Interviewer: The target is the MATH domain of Xenopus laevis Speckle-type POZ protein-like: KFSYMWTINNFSFCREETGEVLKSSSFSSGPNDKLKWCLRVNPKGLDDESKDYLSLYLLLVSCPKNEVRAKFKFSLLNSKNEETKAMESQRAYRFVQGKDWGFKKYIRRDFLLDEANGLLPDDKLTLYCEV

The starting nanobody, numbered sequentially along its chain, is: QVQLQESGGGLVQPGGSLRLSCAASGFTFSRYKMYWVRQAPEKGLEWVSTIWYNGSEIYYKDSVKGRFTVSRDNAKNTLYLQMNSLKPEDAAQYYCAKDVAEDTGTVDVPDDEIYRGQGTQVTVSS

In silico complex, binder last:
């Protein structure tokens, strides 16, 4: 089990349209781990059905084995650095290189952009992933 | 109904080349990531390559990098695998494949299995 935190600065200024993606740096469970992952986010959703949402995916970038089965959890960090809006895979999912799994409707954009919810302190979105 | 039909296999000498094709129907081909997988006798299914729906991301098994090239023609609903510098260890039945469930959603997505065709045999011998 390991985690990765990704902060996207100036989130309200993201120009990605529906279907367009932002990718994080690759990460792994440690310096000797040959499994490499990254996060993918669609700020205005993956498709027309999810255009009012942020979509969030875990992608297997490289793997020495034929496949990996992994459980995963996403959450956001609020202004108090607390995890919120957790969504879990509930079971292990099969990844091959280039395969992602995630949530097409992770969080509504209007909820995310509402200052009262405290999810964009200083216009920064902080995503947290546990694998 | 989903159909994937592979072709282009055959017998080649070590160092030779083959170009595999996969004709797809029964689904919106351009909206799916596609895969090449292979199976040698008495071995499990082995992932070879992944290509994203617009060709923007391409991944290869390390042992085939630099020798194999995957591509797709979304207008013709066809997936290709150009195999150069073939080695005996590449001999296998080759399948094109797609995920059963393309849309990754909530944790209650029922199926992470793959659809694959009947395959095409690649044999490498001197």
């Amino acid at each position: 089990k390991f985690s990765y935190m990704w902060t996207i600065n100036n989130f309200s200024f993201c120009r990605e349209e529906t279907g367009e993606v932002l990718k994080s740096s690759s990460f792994s469970s440690g310096p000797n781990d040959k499994l490499k992952w990254c996060l993918r986010v669609n700020p205005k959703g993956l498709d027309d059905e999810s255009k009012d949402y942020l979509s969030l995916y875990l992608l297997l970038v490289s793997c020495p084995k034929n496949e990996v089965r992994a459980k995963f959890k996403f959450s956001l960090l609020n202004s108090k650095n607390e995890e919120t809006k957790a969504m879990e895979s509930q079971r292990a999912y099969r990844f091959v290189q280039g395969k992602d799994w995630g949530f097409k409707k992770y969080i509504r954009r209007d909820f995310l952009l509402d200052e009262a919810n405290g999810l964009l302190p200083d216009d920064k979105l902080t995503l947290y992933c546990e694998v | 109904q989903v159909q994937l039909q592979e072709s282009g296999g055959g017998l080649v000498q070590p160092g030779g080349s083959l170009r595999l094709s996969c004709a797809a129907s029964g689904f919106t081909f351009s909206r799916y990531k596609m895969y090449w997988v292979r199976q040698a006798p008495e071995k499990g299914l082995e992932w070879v390559s992944t290509i994203w729906y617009n060709g923007s991301e391409i991944y290869y098994k390390d042992s085939v990098k630099g020798r194999f090239t995957v591509s797709r023609d979304n207008a013709k609903n066809t997936l290709y695998l150009q195999m150069n510098s073939l080695k005996p260890e590449d001999a296998a039945q080759y399948y094109c494949a797609k995920d059963v469930a393309e849309d990754t959603g909530t944790v209650d997505v029922p199926d992470d299995e793959i659809y694959r065709g009947q395959g095409t045999q690649v044999t490498v011998s001197s």

Designer: Every structure and every change in binding here comes from prediction, not measurement.

Interviewer: What does the first step, Gly105Thr/Asp112Gln in the nanobody's CDR3, do?

Designer: Predicted binding hardly changes. Thr105 hydrogen-bonds to target Lys99, and Gln112 to target Arg69, but the added contacts bring no clear advantage. The starting design remains the template, the best so far, on which the next step builds.

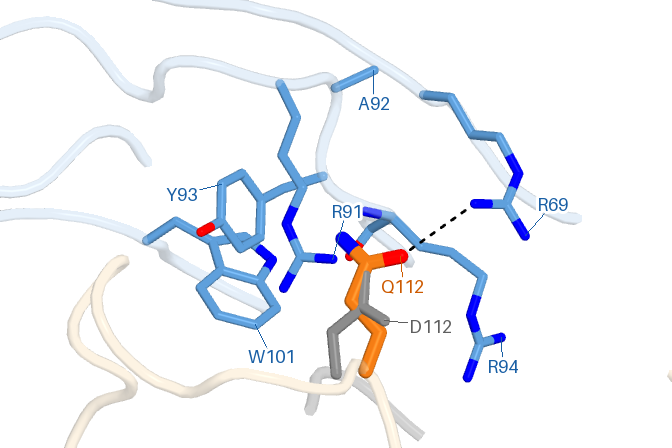
Asp112Gln, with the old side chain gray, the new one orange, and target residues including Arg69 and Arg94 blue. Each close-up shows one of several predicted models, with close polar atoms joined by dashes; a bond that most other predictions lack is treated as absent in the text.

Interviewer: And Thr50Asn, in CDR2?

Designer: It is expected to hurt. Thr50 hydrogen-bonds to the backbone of target Gln97 and rests against target Gly98. Asparagine may fit that spot poorly, but the mutant has no reliable pose to confirm this.

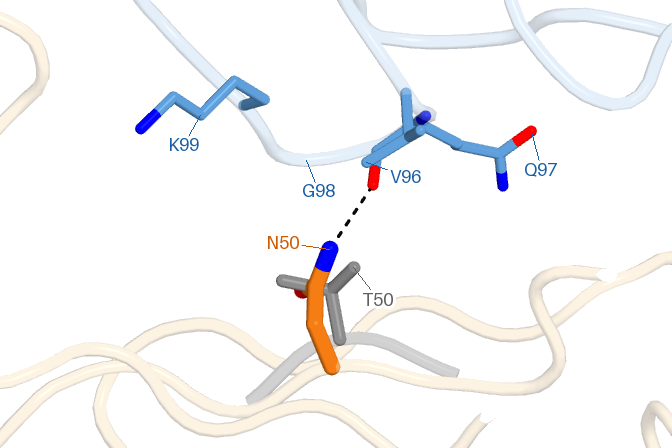
Thr50Asn beside target Gln97 and Gly98.

Interviewer: What about Glu57Trp/Thr104Trp?

Designer: The predicted effect is negative. CDR2 position 57 trades its salt bridge with target Lys23 for simple packing, while CDR3 position 104 moves from target Tyr57 to target Arg40 and Leu46. The lost charge pair or the added bulk could be responsible.

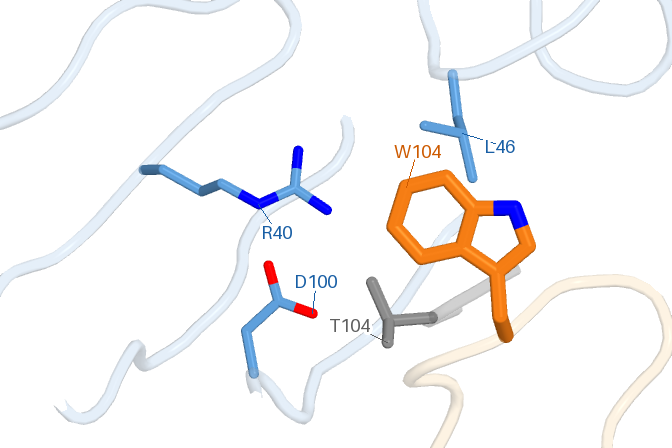
Thr104Trp near target Arg40 and Leu46, with the old binder overlaid on the new pose.

Interviewer: How does Lys33Asn in CDR1 fare?

Designer: The predicted effect is neutral, so Lys33 stays. Asparagine gives up the salt bridge to target Asp100 and only brushes target Gly98. A new bridge from binder Arg31 to target Asp47 may compensate.

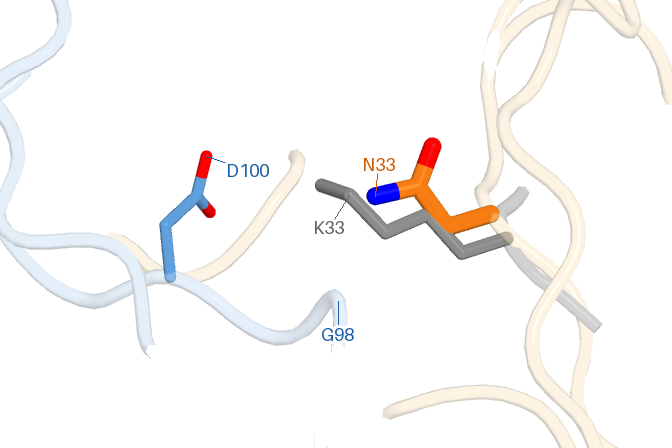
Lys33Asn with target Gly98 and Asp100.

Interviewer: And Tyr53Gln/Tyr59Asn in CDR2?

Designer: This pair is predicted to weaken binding greatly. In the template, Tyr53 has no consistent partner, whereas Tyr59 lies against target Val61, Gln97 and Gly98. Losing that ring is a plausible cause, but the mutations come together and the new pose is uncertain.

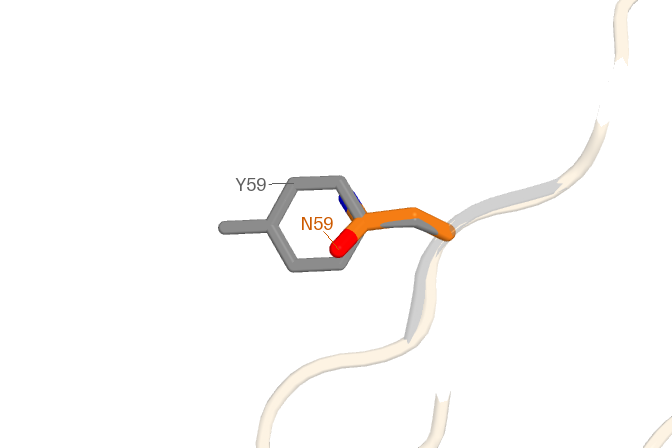
Tyr59Asn, with the old binder overlaid on the new pose and no target residue near enough to draw.

Interviewer: What happens with Gly105Tyr?

Designer: The modelled interface improves, and this becomes the template. Like glycine, the tyrosine only grazes the target around Gly102 and Lys104. Binder Pro110 gains a backbone hydrogen bond to target Arg91, and binder Val107 leaves target Ser89, so the benefit may come from the loop settling differently.

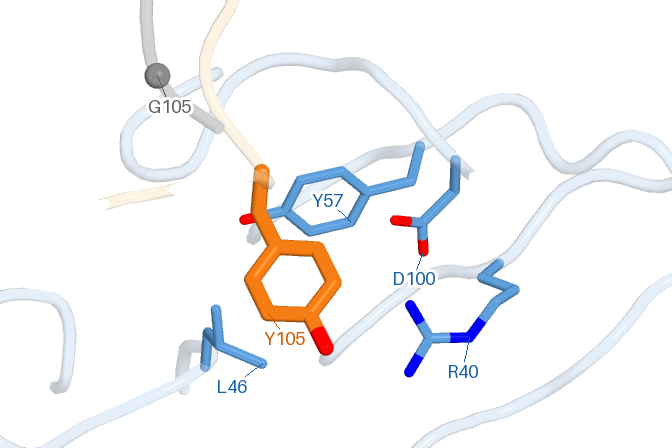
Gly105Tyr with target Arg40, Tyr57 and Asp100, the old binder overlaid on the new pose.

Interviewer: What does Thr106Asp/Pro110Asp do?

Designer: Expected binding stays level, and neither mutation is kept. Position 106 has no stable contact before or after, and Asp110 loses proline's bond to target Arg91. A new salt bridge from binder Glu102 to target Lys104 may offset that.

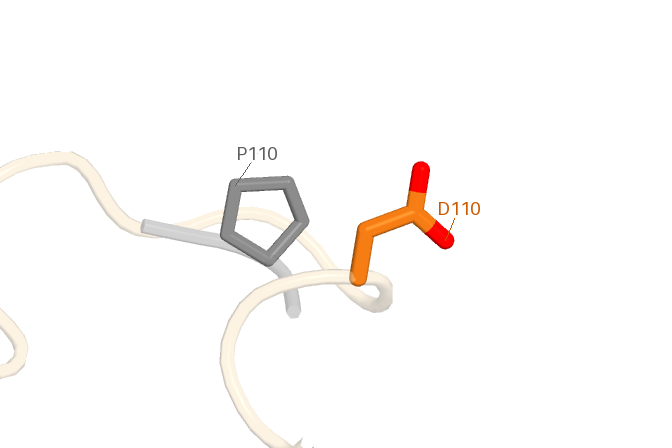
Pro110Asp, with the old binder overlaid on the new pose and no target residue within drawing range.

Interviewer: And Thr104Ser/Tyr105Gly?

Designer: It is predicted to impair binding. Ser104 and the Gly105 backbone both gain hydrogen bonds to target Asp100. Farther along CDR3, however, Pro110 and Asp112 lose their links to target Arg91, which may matter more.

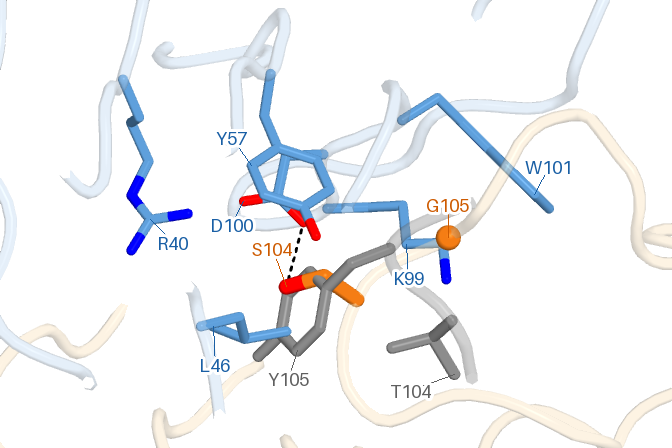
Thr104Ser/Tyr105Gly near target Tyr57, Lys99 and Asp100.

Interviewer: What about Thr104Ser alone?

Designer: That too is expected to hurt. Serine reaches target Tyr57 and Asp100, where threonine has no lasting contact, but binder Asp112 again loses its bonds to target Arg91 and Arg94. On this template, serine alone is enough to cause a setback.

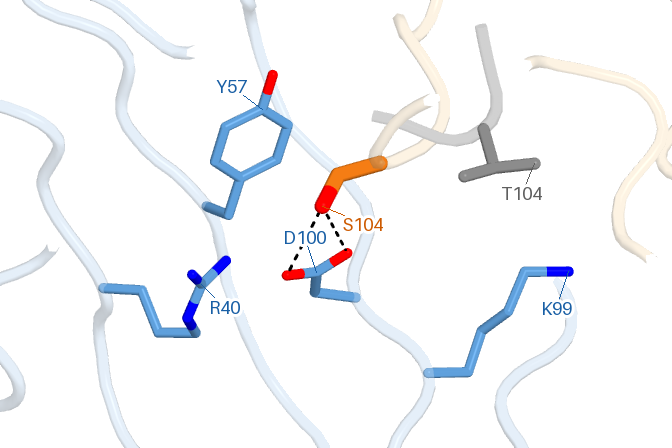
Thr104Ser beside target Tyr57 and Asp100.

Interviewer: How does Tyr105Gly/Val107Leu compare?

Designer: Predicted binding is about the same, so the template stands. Neither position grips the target before or after. The pose shifts, with binder Ala101 meeting target Trp101 and binder Trp52 leaving target Leu59, so gains and losses may cancel.

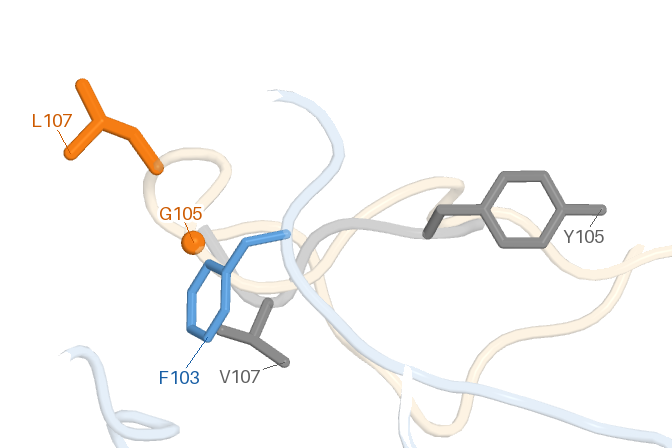
Tyr105Gly/Val107Leu near target Phe103, the old binder overlaid on the new pose.

Interviewer: And Lys33Tyr/Tyr105Gly?

Designer: This is predicted to strengthen binding and becomes the template. In place of lysine's salt bridge, Tyr33 hydrogen-bonds to target Arg40 and Asp100 and lies against target Lys99 and Asp100. Gly105 makes no firm contact. With glycine restored, Tyr33 is the only difference from the start and earns the credit over that design, probably by combining a broad ring with a polar tip.

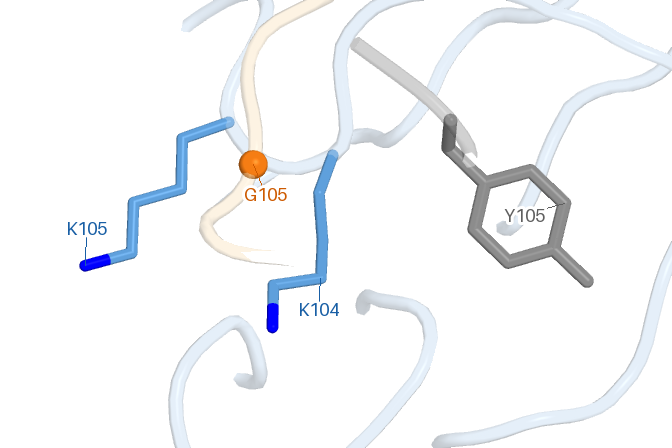
Tyr105Gly near target Lys104 and Lys105, the old binder overlaid on the new pose.

Interviewer: What comes of Tyr59Thr/Val107Leu?

Designer: The modelled interface deteriorates sharply. Thr59 no longer reaches target Val61. Leu107 keeps valine's aromatic neighbours but loses the backbone hydrogen bonds to target Tyr93 and Gly102. Either mutation could contribute, although this is another large drop involving the loss of Tyr59.

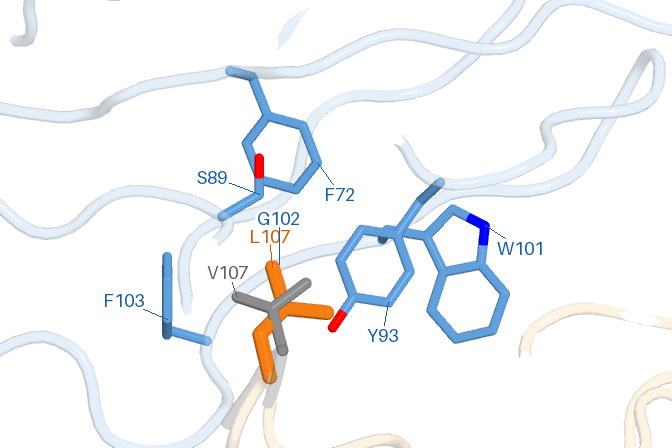
Val107Leu among target Phe72, Tyr93, Trp101 and Phe103.

Interviewer: And Tyr53Pro?

Designer: Its predicted effect is negative. Tyr53 only skims the target, and proline makes no sustained contact. Proline may reshape CDR2 and disturb neighbouring CDR1, since Arg31 loses its bridge to target Asp47 and Tyr33 its bond to target Arg40.

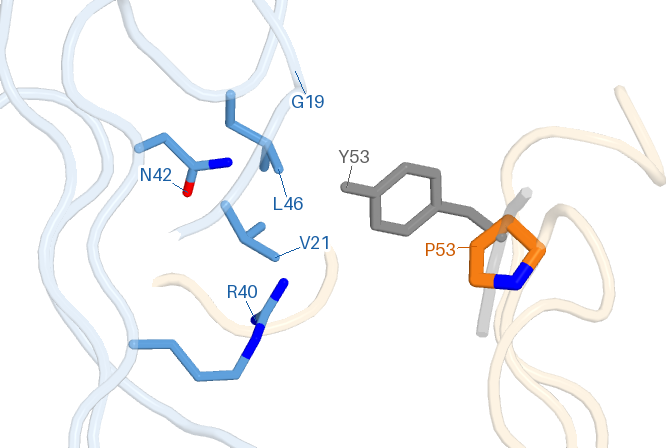
Tyr53Pro near target Val21, Arg40 and Leu46.

Interviewer: What about Glu113Asp in CDR3?

Designer: No real change in binding is expected, and Glu113 stays. Either acid sits at the fringe of target Arg94. Some contacts elsewhere disappear without evident cost, including that of binder Tyr59 with target Val61.

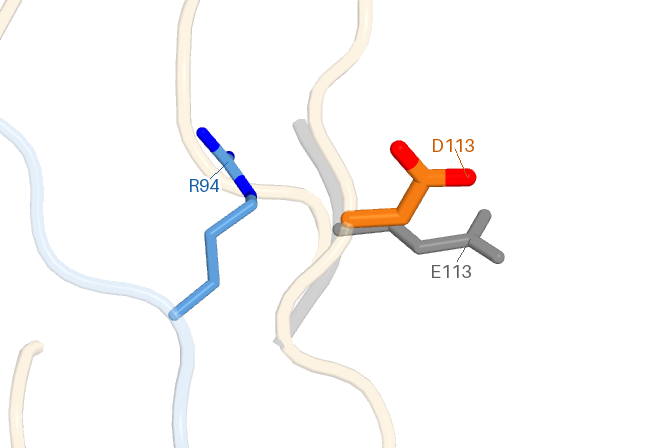
Glu113Asp beside target Arg94.

Interviewer: How does Tyr33His/Thr106Ser do?

Designer: It is predicted to weaken binding. Histidine keeps the hydrogen bond to target Asp100 but loses tyrosine's packing and its bond to target Arg40. Position 106 stays peripheral, so the smaller ring is the likelier cause, though it is not isolated.

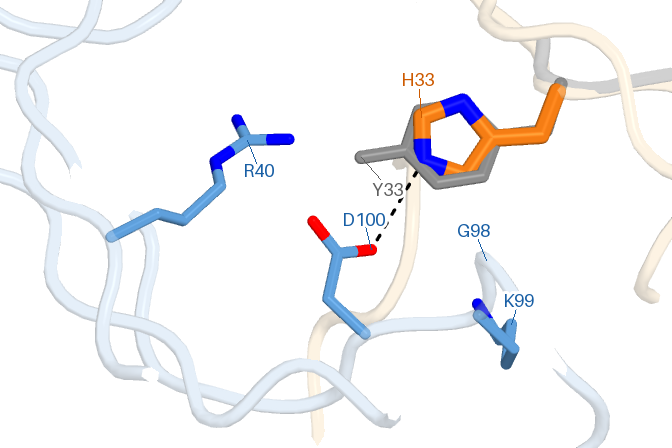
Tyr33His with target Arg40, Lys99 and Asp100.

Interviewer: And Thr104Ser/Thr106Asp?

Designer: The pair is expected to help and becomes the template. Ser104 gains a hydrogen bond to target Lys99 that threonine lacks. Position 106 still makes only light contact, though an acid may suit nearby target Lys104. Neither mutation can take sole credit, and serine's setback on the earlier template suggests that context matters.

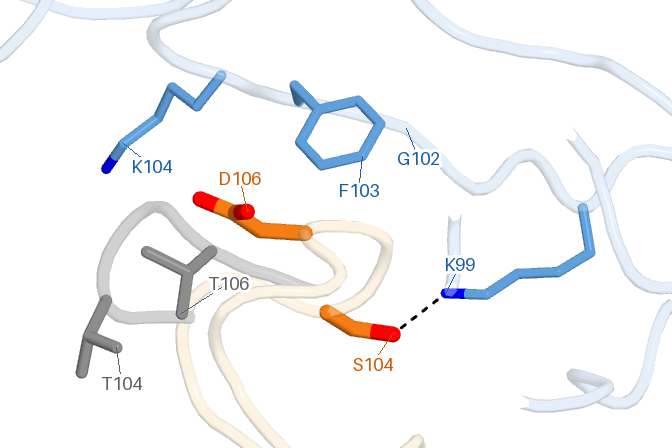
Thr104Ser/Thr106Asp near target Lys99 and Lys104, the old binder overlaid on the new pose.

Interviewer: What does Trp52Gln/Glu57Asp do in CDR2?

Designer: Modelled binding holds steady, so the template is unchanged. Gln52 keeps the bond to the backbone of target Gly98 and replaces tryptophan's packing against target Arg40 and Leu59 with a hydrogen bond to that arginine. The acid at 57 switches its salt bridge from target Lys23 to target Arg40.

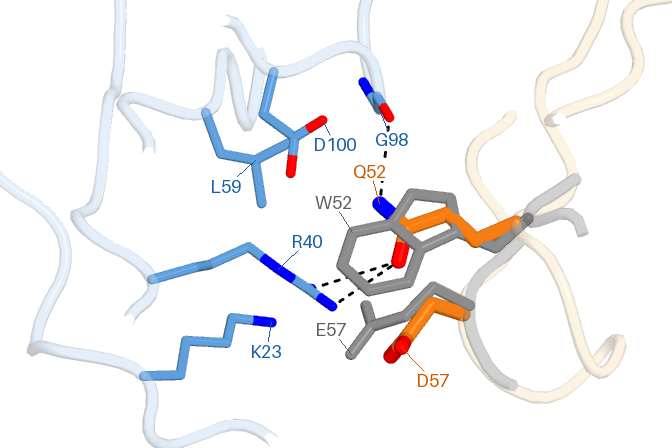
Trp52Gln/Glu57Asp with target Lys23, Arg40, Leu59 and Gly98.

Interviewer: And Gly105Leu?

Designer: It makes little predicted difference and is not kept. Leucine retains glycine's backbone bond to target Gly102 and nestles among target Phe72, Tyr93, Trp101 and Phe103. Binder Tyr33 loses its bond to target Arg40, but the contacts do not clearly explain why the extra packing brings no gain.

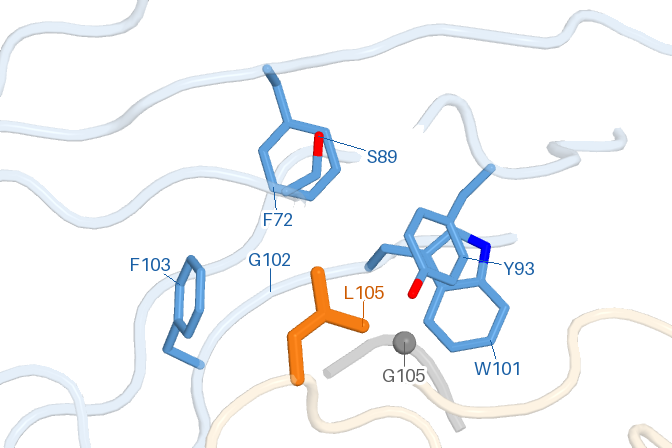
Gly105Leu among target Phe72, Tyr93, Trp101 and Phe103.

Interviewer: Which design ranks highest overall?

Designer: The one carrying Lys33Tyr/Thr104Ser/Thr106Asp. It has a confidently modelled interface and is predicted to bind far better than the start. Its sequence is: QVQLQESGGGLVQPGGSLRLSCAASGFTFSRYYMYWVRQAPEKGLEWVSTIWYNGSEIYYKDSVKGRFTVSRDNAKNTLYLQMNSLKPEDAAQYYCAKDVAEDSGDVDVPDDEIYRGQGTQVTVSS

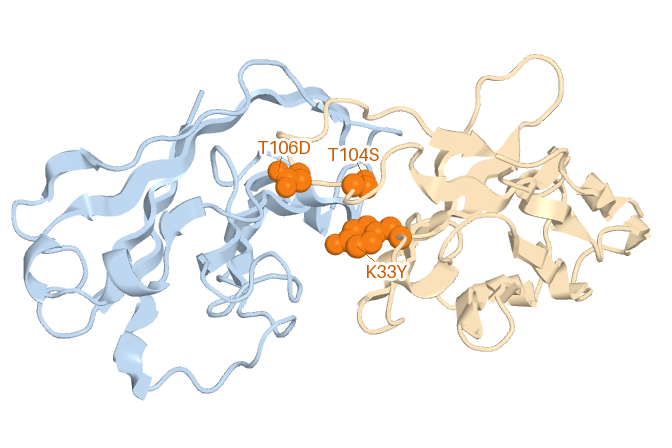
The final complex, with the target pale blue, the binder pale orange and the Lys33Tyr/Thr104Ser/Thr106Asp side chains as orange spheres.

Interviewer: So what does this target want from a binder?

Designer: The predictions favor covering the target from Val96 to Lys104 with both packing and hydrogen bonds. The clearest preference is tyrosine at binder position 33, facing target Arg40 and Asp100. Binder Tyr35, Trp47, Thr50 and Tyr59 cover target Val96 to Gly98, with a small hydroxyl side chain favored at 50 and probably a ring at 59.

In CDR3, Val107 offers a compact hydrophobic group to the target's aromatic patch, and Ser104 with Asp106 is favored alongside Tyr33. Binder acids at 57, 99, 103 and 112 pair with target Lys23, Lys99, Lys104 and Arg91, respectively.

The predictions argue against asparagine at binder position 50, proline at 53, tryptophans at 57 and 104 together, and combinations that remove Tyr33 or Tyr59. They favor judging each new contact against what the rest of the binder gives up to make it.